User: A tyrosine on a helix sits within the site my antibody Fv covers on a cation transport ATPase from Spirochaetaceae.

Target, possibly a single domain: MNNERTTAILDVDGATCTSCVYTIEHVGKRIKGVNDVYVDRASHQIQLDYDGNPDTVEKLITVVQRIGYNARLQQ

Starting Fv: VH: QVQLQQSGAEVMKPGASVKISCKGTGYTFTYYITEWVKQRPGHGLERIGEIFPEFGFTNYNEKFRGKATFTADKSSKTAYMQLSSLTSEDSAVYYCARRIPPLSFVRYWGQGTSVTVSS VL: DVLMTQTPLSLPVSLGDQASISCRSSQSLLYSDGNSEFEWYLQKPGQSPKLLIYKASNRASGVPDRFSGSGSGTDFTLKISRVEAEDLGVYYCFQSYELPATFGGGTKLEIK

The predicted pose of the binder on its target:
């Protein structure tokens, strides 16, 4: 059983509005496997602290898309 | 063609509550953000807040916390705003506006709902 | 709250004139990438507001090119190169950079 926390960075196309940032962070934090979500508006990035499961990343990308932005996992 | 249809005008007594609806048609998506806006003569436009129905998420301008309550029915693409404890300051035209992916930078507006609170 | 101050409150024009409407925010709306979460709306009499400009300078679909938005940070301008009758109404600026998102007080464009 692996309890390790993993960090990922996602790139977001374009600047996000403040209400969208708030929604991404609060809804994203409710995803199973997510420990924390931070949207860096200046760099157009999302910092994800999570369980390392690729499905967790995919769910966050879906949330971002449903708000109206595109997000991609950074290499 | 995206269209937002709001419920009809309301004439209310002070202290009552009113519920305004906003139904979307002309798009296939069931996930959307609905924003609510108040317009009172001499006060311009004031944003009340928003609801994201898919996630049960609401965000209110603090000025309207306790005054406005947002709900939604995703299957009918209908959002609701209830205004409680009505006073003459609540007399206004209320608009809904929606952001629908992938066009979330473009807002579609309802026709407005007039609420008149008469003494 | 971010206060959005529009000037002038009323702008009388003749058809064909150039019009210029200003909006000043009480704090910067500028991201480091040069974009601003700033919009212009037009509300014609008896109608709902309609988006004209998003992110300070981008025309919304169907908006004539006689409308142009400019500015960044705290100072924004909407210009109409040749006013037509359908341009009359109240213009609002709007910021979504900081919660709560706020509108300006409006500028009424009307015939002289």
């Amino acid at each position: 059983m692996n309890n390790e926390r993993t960090t990922a960075i996602l790139d977001v196309d374009g600047a996000t509005c403040t209400s969208c940032v708030y929604t991404i962070e609060h809804v994203g934090k409710r995803i199973k496997g997510v420990n924390d979500v931070y949207v860096d508006r200046a760099s157009h990035q999302i910092q994800l602290d999570y369980d390392g499961n690729p499905d967790t990343v995919e769910k966050l990308i879906t949330v971002v898309q449903r708000i109206g932005y595109n997000a991609r996992l950074q290499q | 063609q995206v269209q937002l249809q709001q419920s009809g005008a309301e004439v209310m007594k002070p202290g009552a509550s009113v519920k305004i609806s906003c139904k979307g048609t002309g798009y296939t998506f069931t996930y959307y953000i609905t924003e609510w806006v108040k317009q009172r003569p001499g006060h311009g436009l004031e944003r009340i807040g928003e609801i994201f129905p898919e996630f049960g998420f609401t965000n209110y301008n603090e000025k309207f916390r306790g005054k406005a309550t947002f709900t939604a029915d995703k299957s009918s693409k209908t959002a609701y705003m209830q205004l409680s404890s009505l006073t003459s300051e609540d007399s206004a035209v209320y608009y809904c506006a929606r952001r629908i992916p992938p066009l979330s930078f473009v807002r579609y507006w309802g026709q407005g709902t007039s609420v008149t609170v008469s003494s | 709250d971010v206060l959005m101050t529009q000037t002038p409150l009323s702008l009388p024009v003749s058809l064909g004139d150039q019009a210029s409407i200003s909006c000043r925010s009480s704090q910067s709306l500028l991201y480091s990438d040069g974009n601003s979460e700033f919009e212009w709306y037009l509300q014609k009499p008896g109608q709902s507001p309609k988006l004209l400009i998003y992110k300070a300078s981008n025309r919304a679909s169907g908006v004539p090119d006689r409308f142009s938005g400019s500015g960044s940070g705290t100072d924004f301008t909407l210009k109409i190169s040749r006013v037509e009758a359908e341009d009359l109404g109240v213009y609002y600026c709007f910021q979504s950079y900081e919660l709560p998102a706020t509108f300006g007080g409006g500028t009424k464009l009307e015939i002289k």

Expert: All structures and binding effects here are model predictions, not experimental findings. Numbering is sequential along each chain. Binder residues carry VH or VL; the rest, like that tyrosine, Y22, are the target's. Each variant is compared with the reference, the best design so far.

User: VH S104 rests on G68, and VL D33 hydrogen-bonds to H44. Predict the consequence of VH S104->D + VL D33->N for engagement.

Expert: Probably weaker engagement, with no reliable pose. One substitution adds a negative charge and the other removes one, but their effects cannot be separated.

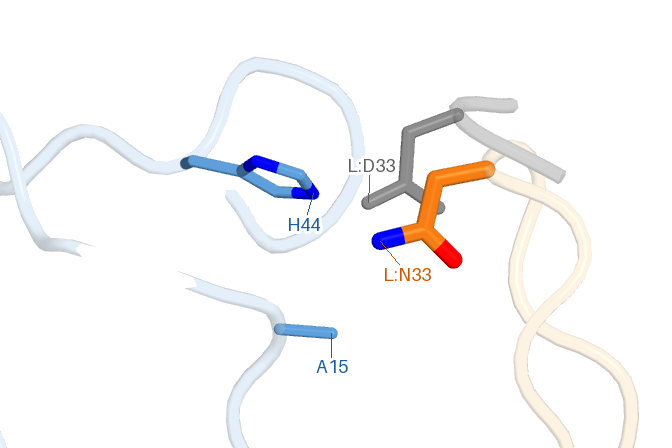
VL D33->N near A15 and H44, with the old side chain gray, the new one orange and target residues blue. Dashes in these pictures mark polar contacts in a single prediction; the text goes by what most predictions agree on, which may be fewer bonds.

User: VH F55 lies against V27 and V63, its backbone hydrogen-bonding to R30. Does VH F55->G reduce the hold?

Expert: Yes, the predicted hold is reduced, and the placement becomes uncertain. Glycine probably leaves that hydrophobic patch uncovered and makes the loop more flexible.

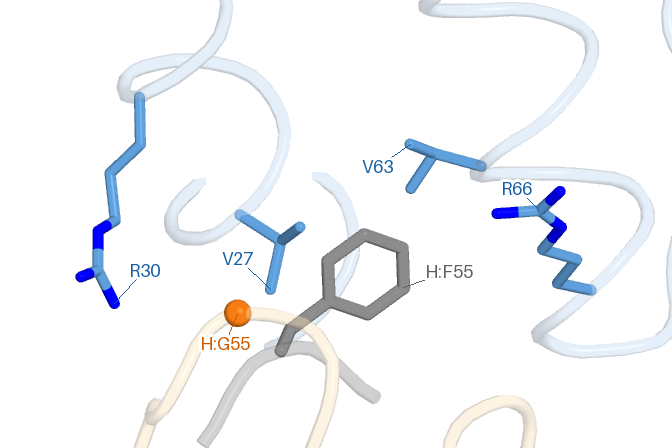
VH F55->G with V27, R30, V63 and R66.

User: VH E50 hydrogen-bonds to S19. Would VH E50->S compromise the hold?

Expert: Yes, likely so, and no dependable pose emerges. Serine may be too short to reach S19.

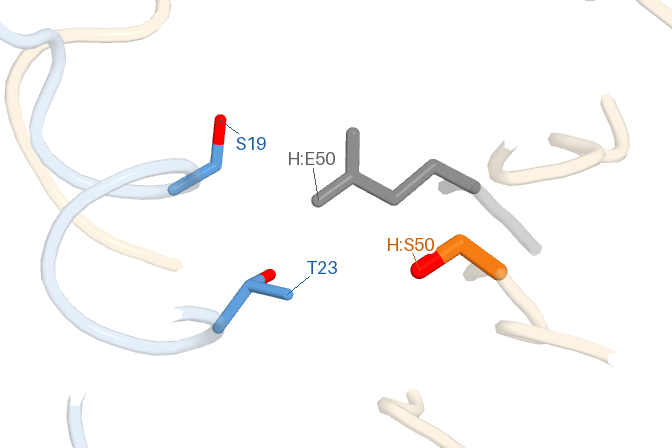
VH E50->S beside S19 and T23.

User: VH F52 contacts T23, R66 and I67, while VL S32 hydrogen-bonds to the A42 backbone. Would you expect VH F52->H + VL S32->N to loosen the hold?

Expert: Yes, it is predicted to loosen, leaving the pose in doubt. Polar histidine may suit I67 less well, though either substitution could be responsible.

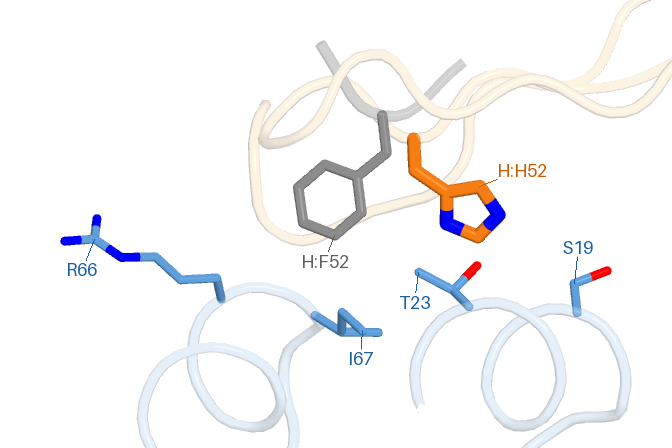
VH F52->H among S19, T23, R66 and I67.

User: VL Y31 touches A15 and R41, hydrogen-bonding to R41 and the T16 backbone. How would VL Y31->R change engagement?

Expert: It weakens predicted engagement, and the binder cannot be placed reliably. A positive charge next to R41 is plausibly repelled.

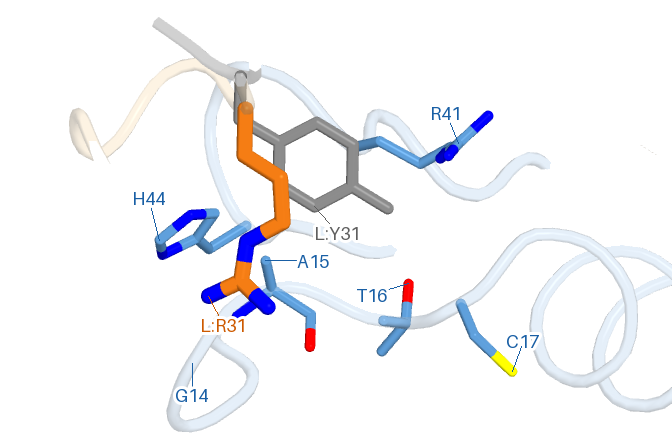
VL Y31->R laid onto the reference pose, near A15, T16, R41 and H44.

User: VH F57 spans Y22, T23, H26 and V27. Predict the consequence of VH F57->V.

Expert: Probably stronger engagement, so this becomes the reference. Valine keeps only Y22, but VH F55 gains T23 and I67, and VL S32 hydrogen-bonds to H44. The smaller side chain may let its neighbors settle against the helices.

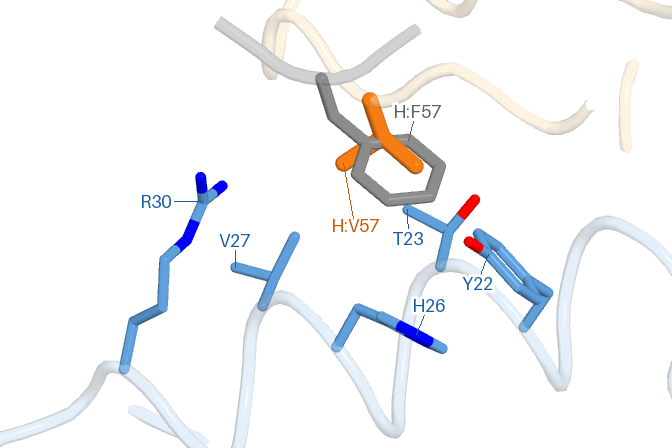
VH F57->V facing Y22, T23, H26 and V27.

User: VL E98 now forms a salt bridge with R41, and VL L99 meets T18 and Y22. Does VL E98->M + VL L99->I reduce the hold?

Expert: Yes, the modelled hold is greatly reduced, without a trustworthy pose. Methionine cannot form the salt bridge, and isoleucine's earlier branching may fit poorly; neither is tested alone.

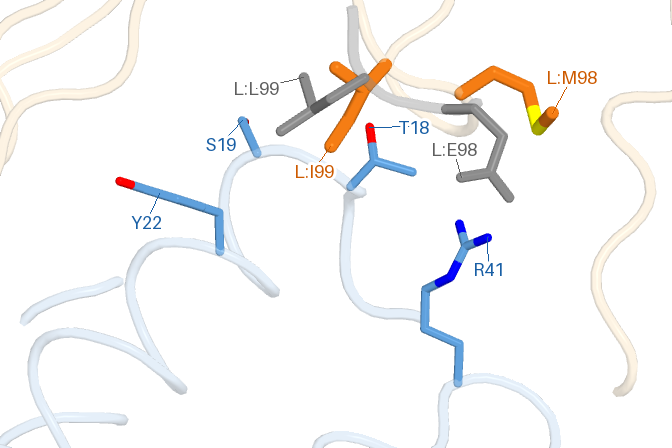
VL E98->M + VL L99->I with T18, S19, Y22 and R41.

User: VH P101 grazes C17, C20, I67 and Y69. Would VH P101->Y compromise the hold?

Expert: Yes, likely severely, and the pose is unresolved. Tyrosine may be too bulky here, or the loop may need proline's rigidity.

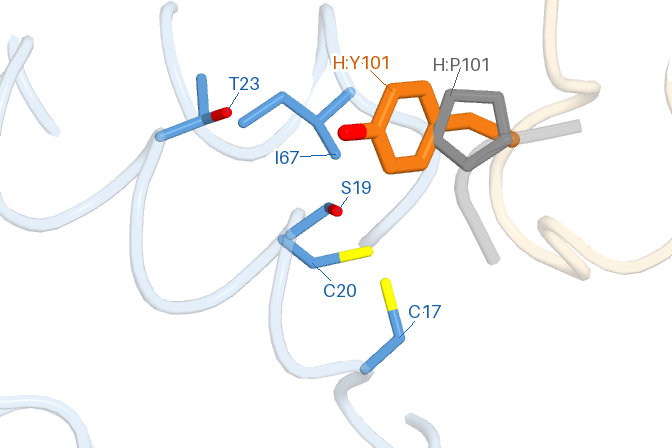
VH P101->Y near C17, C20 and I67.

User: VL Y97 leans on R41 and hydrogen-bonds to it through its backbone. Would you expect VL Y97->D to loosen the hold?

Expert: No, the predicted hold is about the same, so the reference stays. Aspartate keeps the backbone bond and adds a salt bridge to R41. Nearby contacts shift, with VL Y31 losing A15 and T16, which may offset the gain.

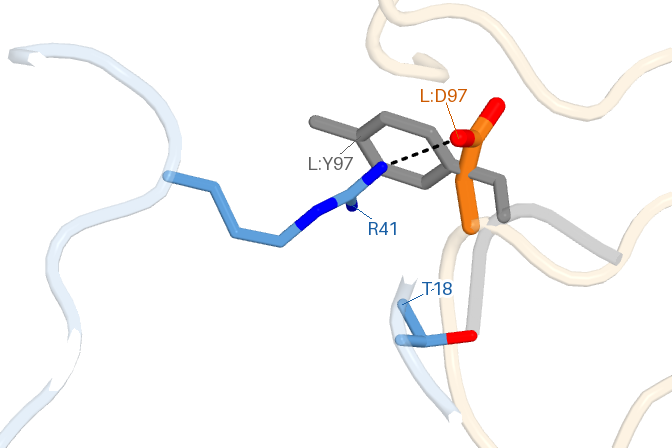
VL Y97->D beside T18 and R41.

User: VH N59 sits against Y22. How would VH N59->R change engagement?

Expert: It greatly weakens computed engagement. Arginine still touches Y22, but VH F55 loses T23 and I67, suggesting that the longer side chain disturbs the loop's seating.

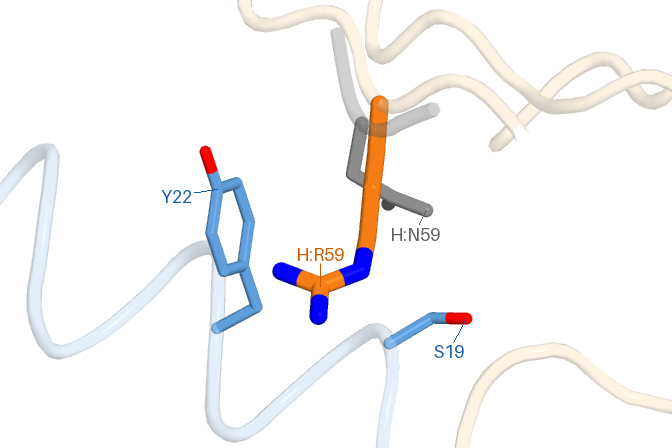
VH N59->R with S19 and Y22.

User: VL Y31 currently contacts A15, R41 and the T16 backbone. Predict the consequence of VL Y31->W.

Expert: Probably little change, and it is not kept. Tryptophan lies against T16 and R41 without the hydrogen bond to T16, so an uncharged surface may be enough.

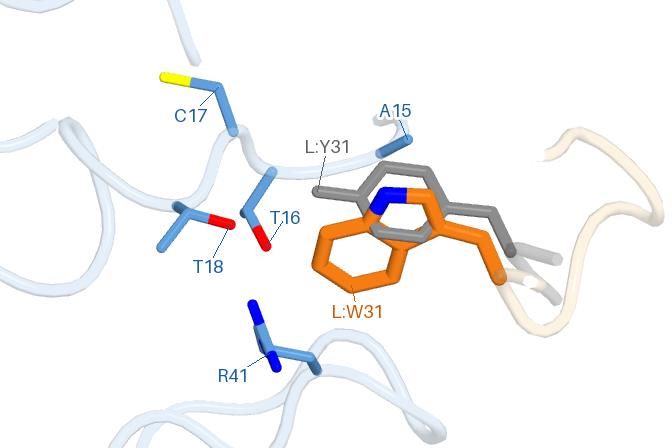
VL Y31->W near A15, T16 and R41.

User: VH P102 rests on G68. Does VH P102->K reduce the hold?

Expert: No, the predicted hold becomes firmer, making this the reference. Lysine hydrogen-bonds to the G68 backbone and contacts G68 and Y69, although VH F55 loses I67. Its reach and terminal amine plausibly suit this target loop.

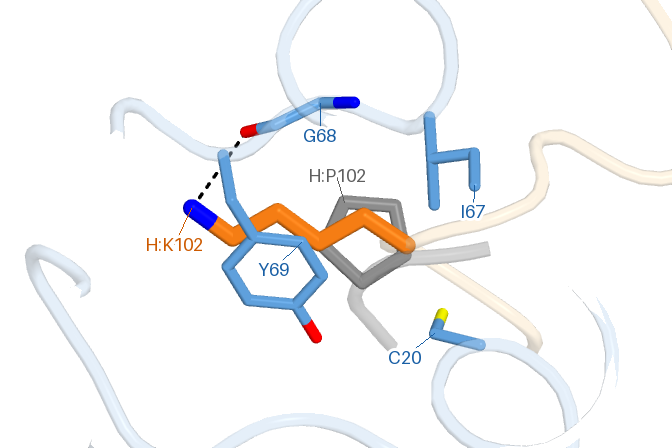
VH P102->K beside I67, G68 and Y69.

User: VH N59 still touches Y22. Would VH N59->W compromise the hold?

Expert: Yes, likely by a wide margin. Tryptophan keeps the Y22 contact, so the contacts alone do not explain it. Together with arginine, it suggests limited room.

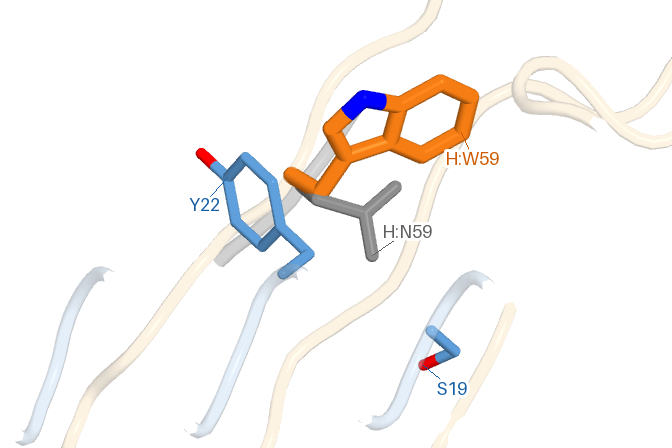
VH N59->W with S19 and Y22.

User: VH E50 retains its hydrogen bond to S19. Would you expect VH E50->R to loosen the hold?

Expert: Yes, it is predicted to loosen sharply, even though arginine hydrogen-bonds to T23 and to both the side chain and backbone of S19. Since serine also does worse, glutamate's charge and length may matter more than extra bonds.

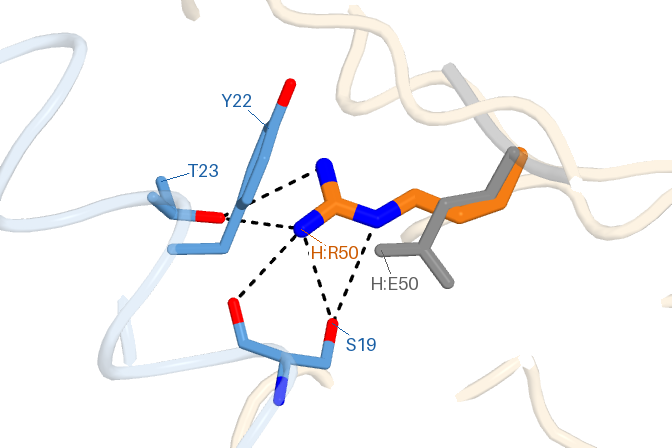
VH E50->R near S19, Y22 and T23.

User: VH I33 just brushes S19, and the VH T58 backbone hydrogen-bonds to Y22. How would VH I33->Y + VH T58->S change engagement?

Expert: It strengthens predicted engagement, and both substitutions enter the reference. Tyrosine covers S19 and hydrogen-bonds to its backbone and to T23, while serine keeps the Y22 bond. VH F52 and VH F55 gain I67, VH K102 trades G68 for a salt bridge with D13, and VH Y31 eases off R66. A ring with a hydroxyl plausibly suits this polar helix face, but neither substitution can be credited alone.

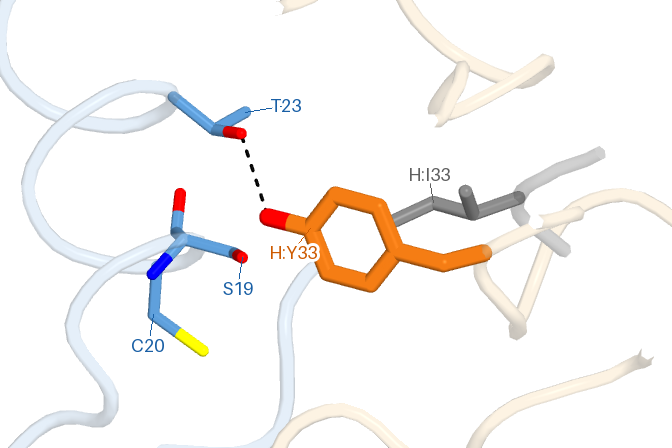
VH I33->Y facing S19, C20 and T23.

User: VH Y31 now only skims R66. Predict the consequence of VH Y31->H.

Expert: Probably no real change, so the reference stands. Histidine makes no lasting target contact, while the VL Y97 backbone gains a bond to T18. This position seems peripheral.

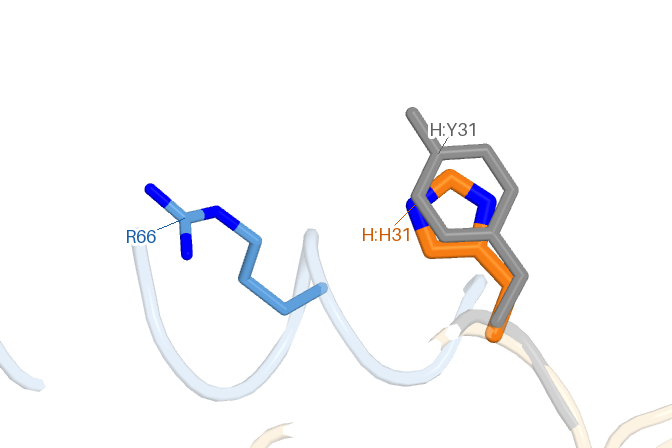
VH Y31->H near R66.

User: VL Y31 touches A15 and R41 and now hydrogen-bonds to the R41 backbone. Does VL Y31->L reduce the hold?

Expert: No, the modelled hold is essentially unaffected, and the reference remains. Leucine hardly reaches R41, suggesting that tyrosine's contacts are dispensable and that arginine's trouble here is its charge.

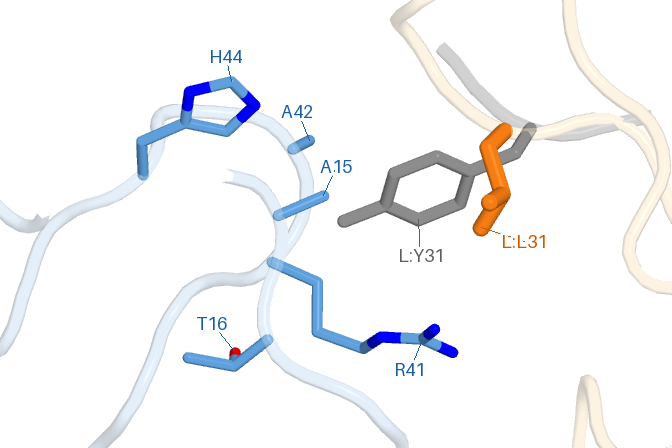
VL Y31->L among A15, T16, R41 and H44.

User: Which design comes out best, and what does this target want?

Expert: The best carries VH I33->Y + VH F57->V + VH T58->S + VH P102->K. It is predicted to bind far better than the start, with a confidently modelled interface.

Its sequence: VH: QVQLQQSGAEVMKPGASVKISCKGTGYTFTYYYTEWVKQRPGHGLERIGEIFPEFGVSNYNEKFRGKATFTADKSSKTAYMQLSSLTSEDSAVYYCARRIPKLSFVRYWGQGTSVTVSS VL: DVLMTQTPLSLPVSLGDQASISCRSSQSLLYSDGNSEFEWYLQKPGQSPKLLIYKASNRASGVPDRFSGSGSGTDFTLKISRVEAEDLGVYYCFQSYELPATFGGGTKLEIK

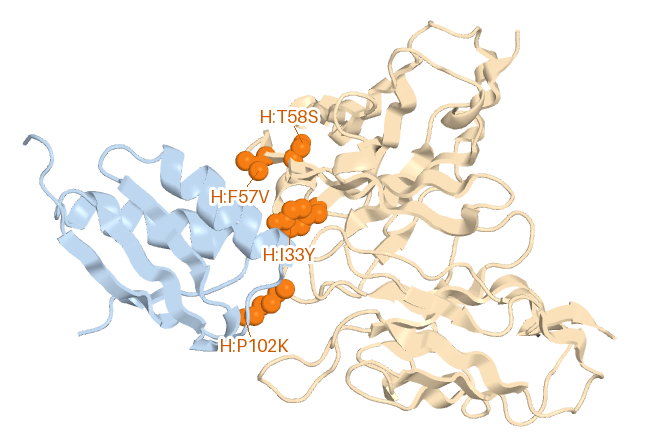
The whole final complex, target pale blue and binder pale orange, with side chains that differ from the start as orange spheres.

The predictions favor glutamate at VH 50 and tyrosine at VH 33, the latter tested only with VH S58, for hydrogen bonding around S19 and T23. Beside Y22, they favor compact side chains, valine at VH 57 and asparagine at VH 59. Phenylalanine at VH 55 covers V27, V63 and I67, alongside VH F52 and the salt bridge from VH E54 to R66. Proline is preferred at VH 101, and lysine at VH 102 for reaching D13 and Y69.

Near R41, VL 31 tolerates tyrosine, tryptophan or leucine, and VL 97 accepts aspartate, while VL E98 and VL L99 are best left as a pair. The predictions disfavor arginine at VL 31, serine or arginine at VH 50, glycine at VH 55, and bulky side chains at VH 59 or VH 101.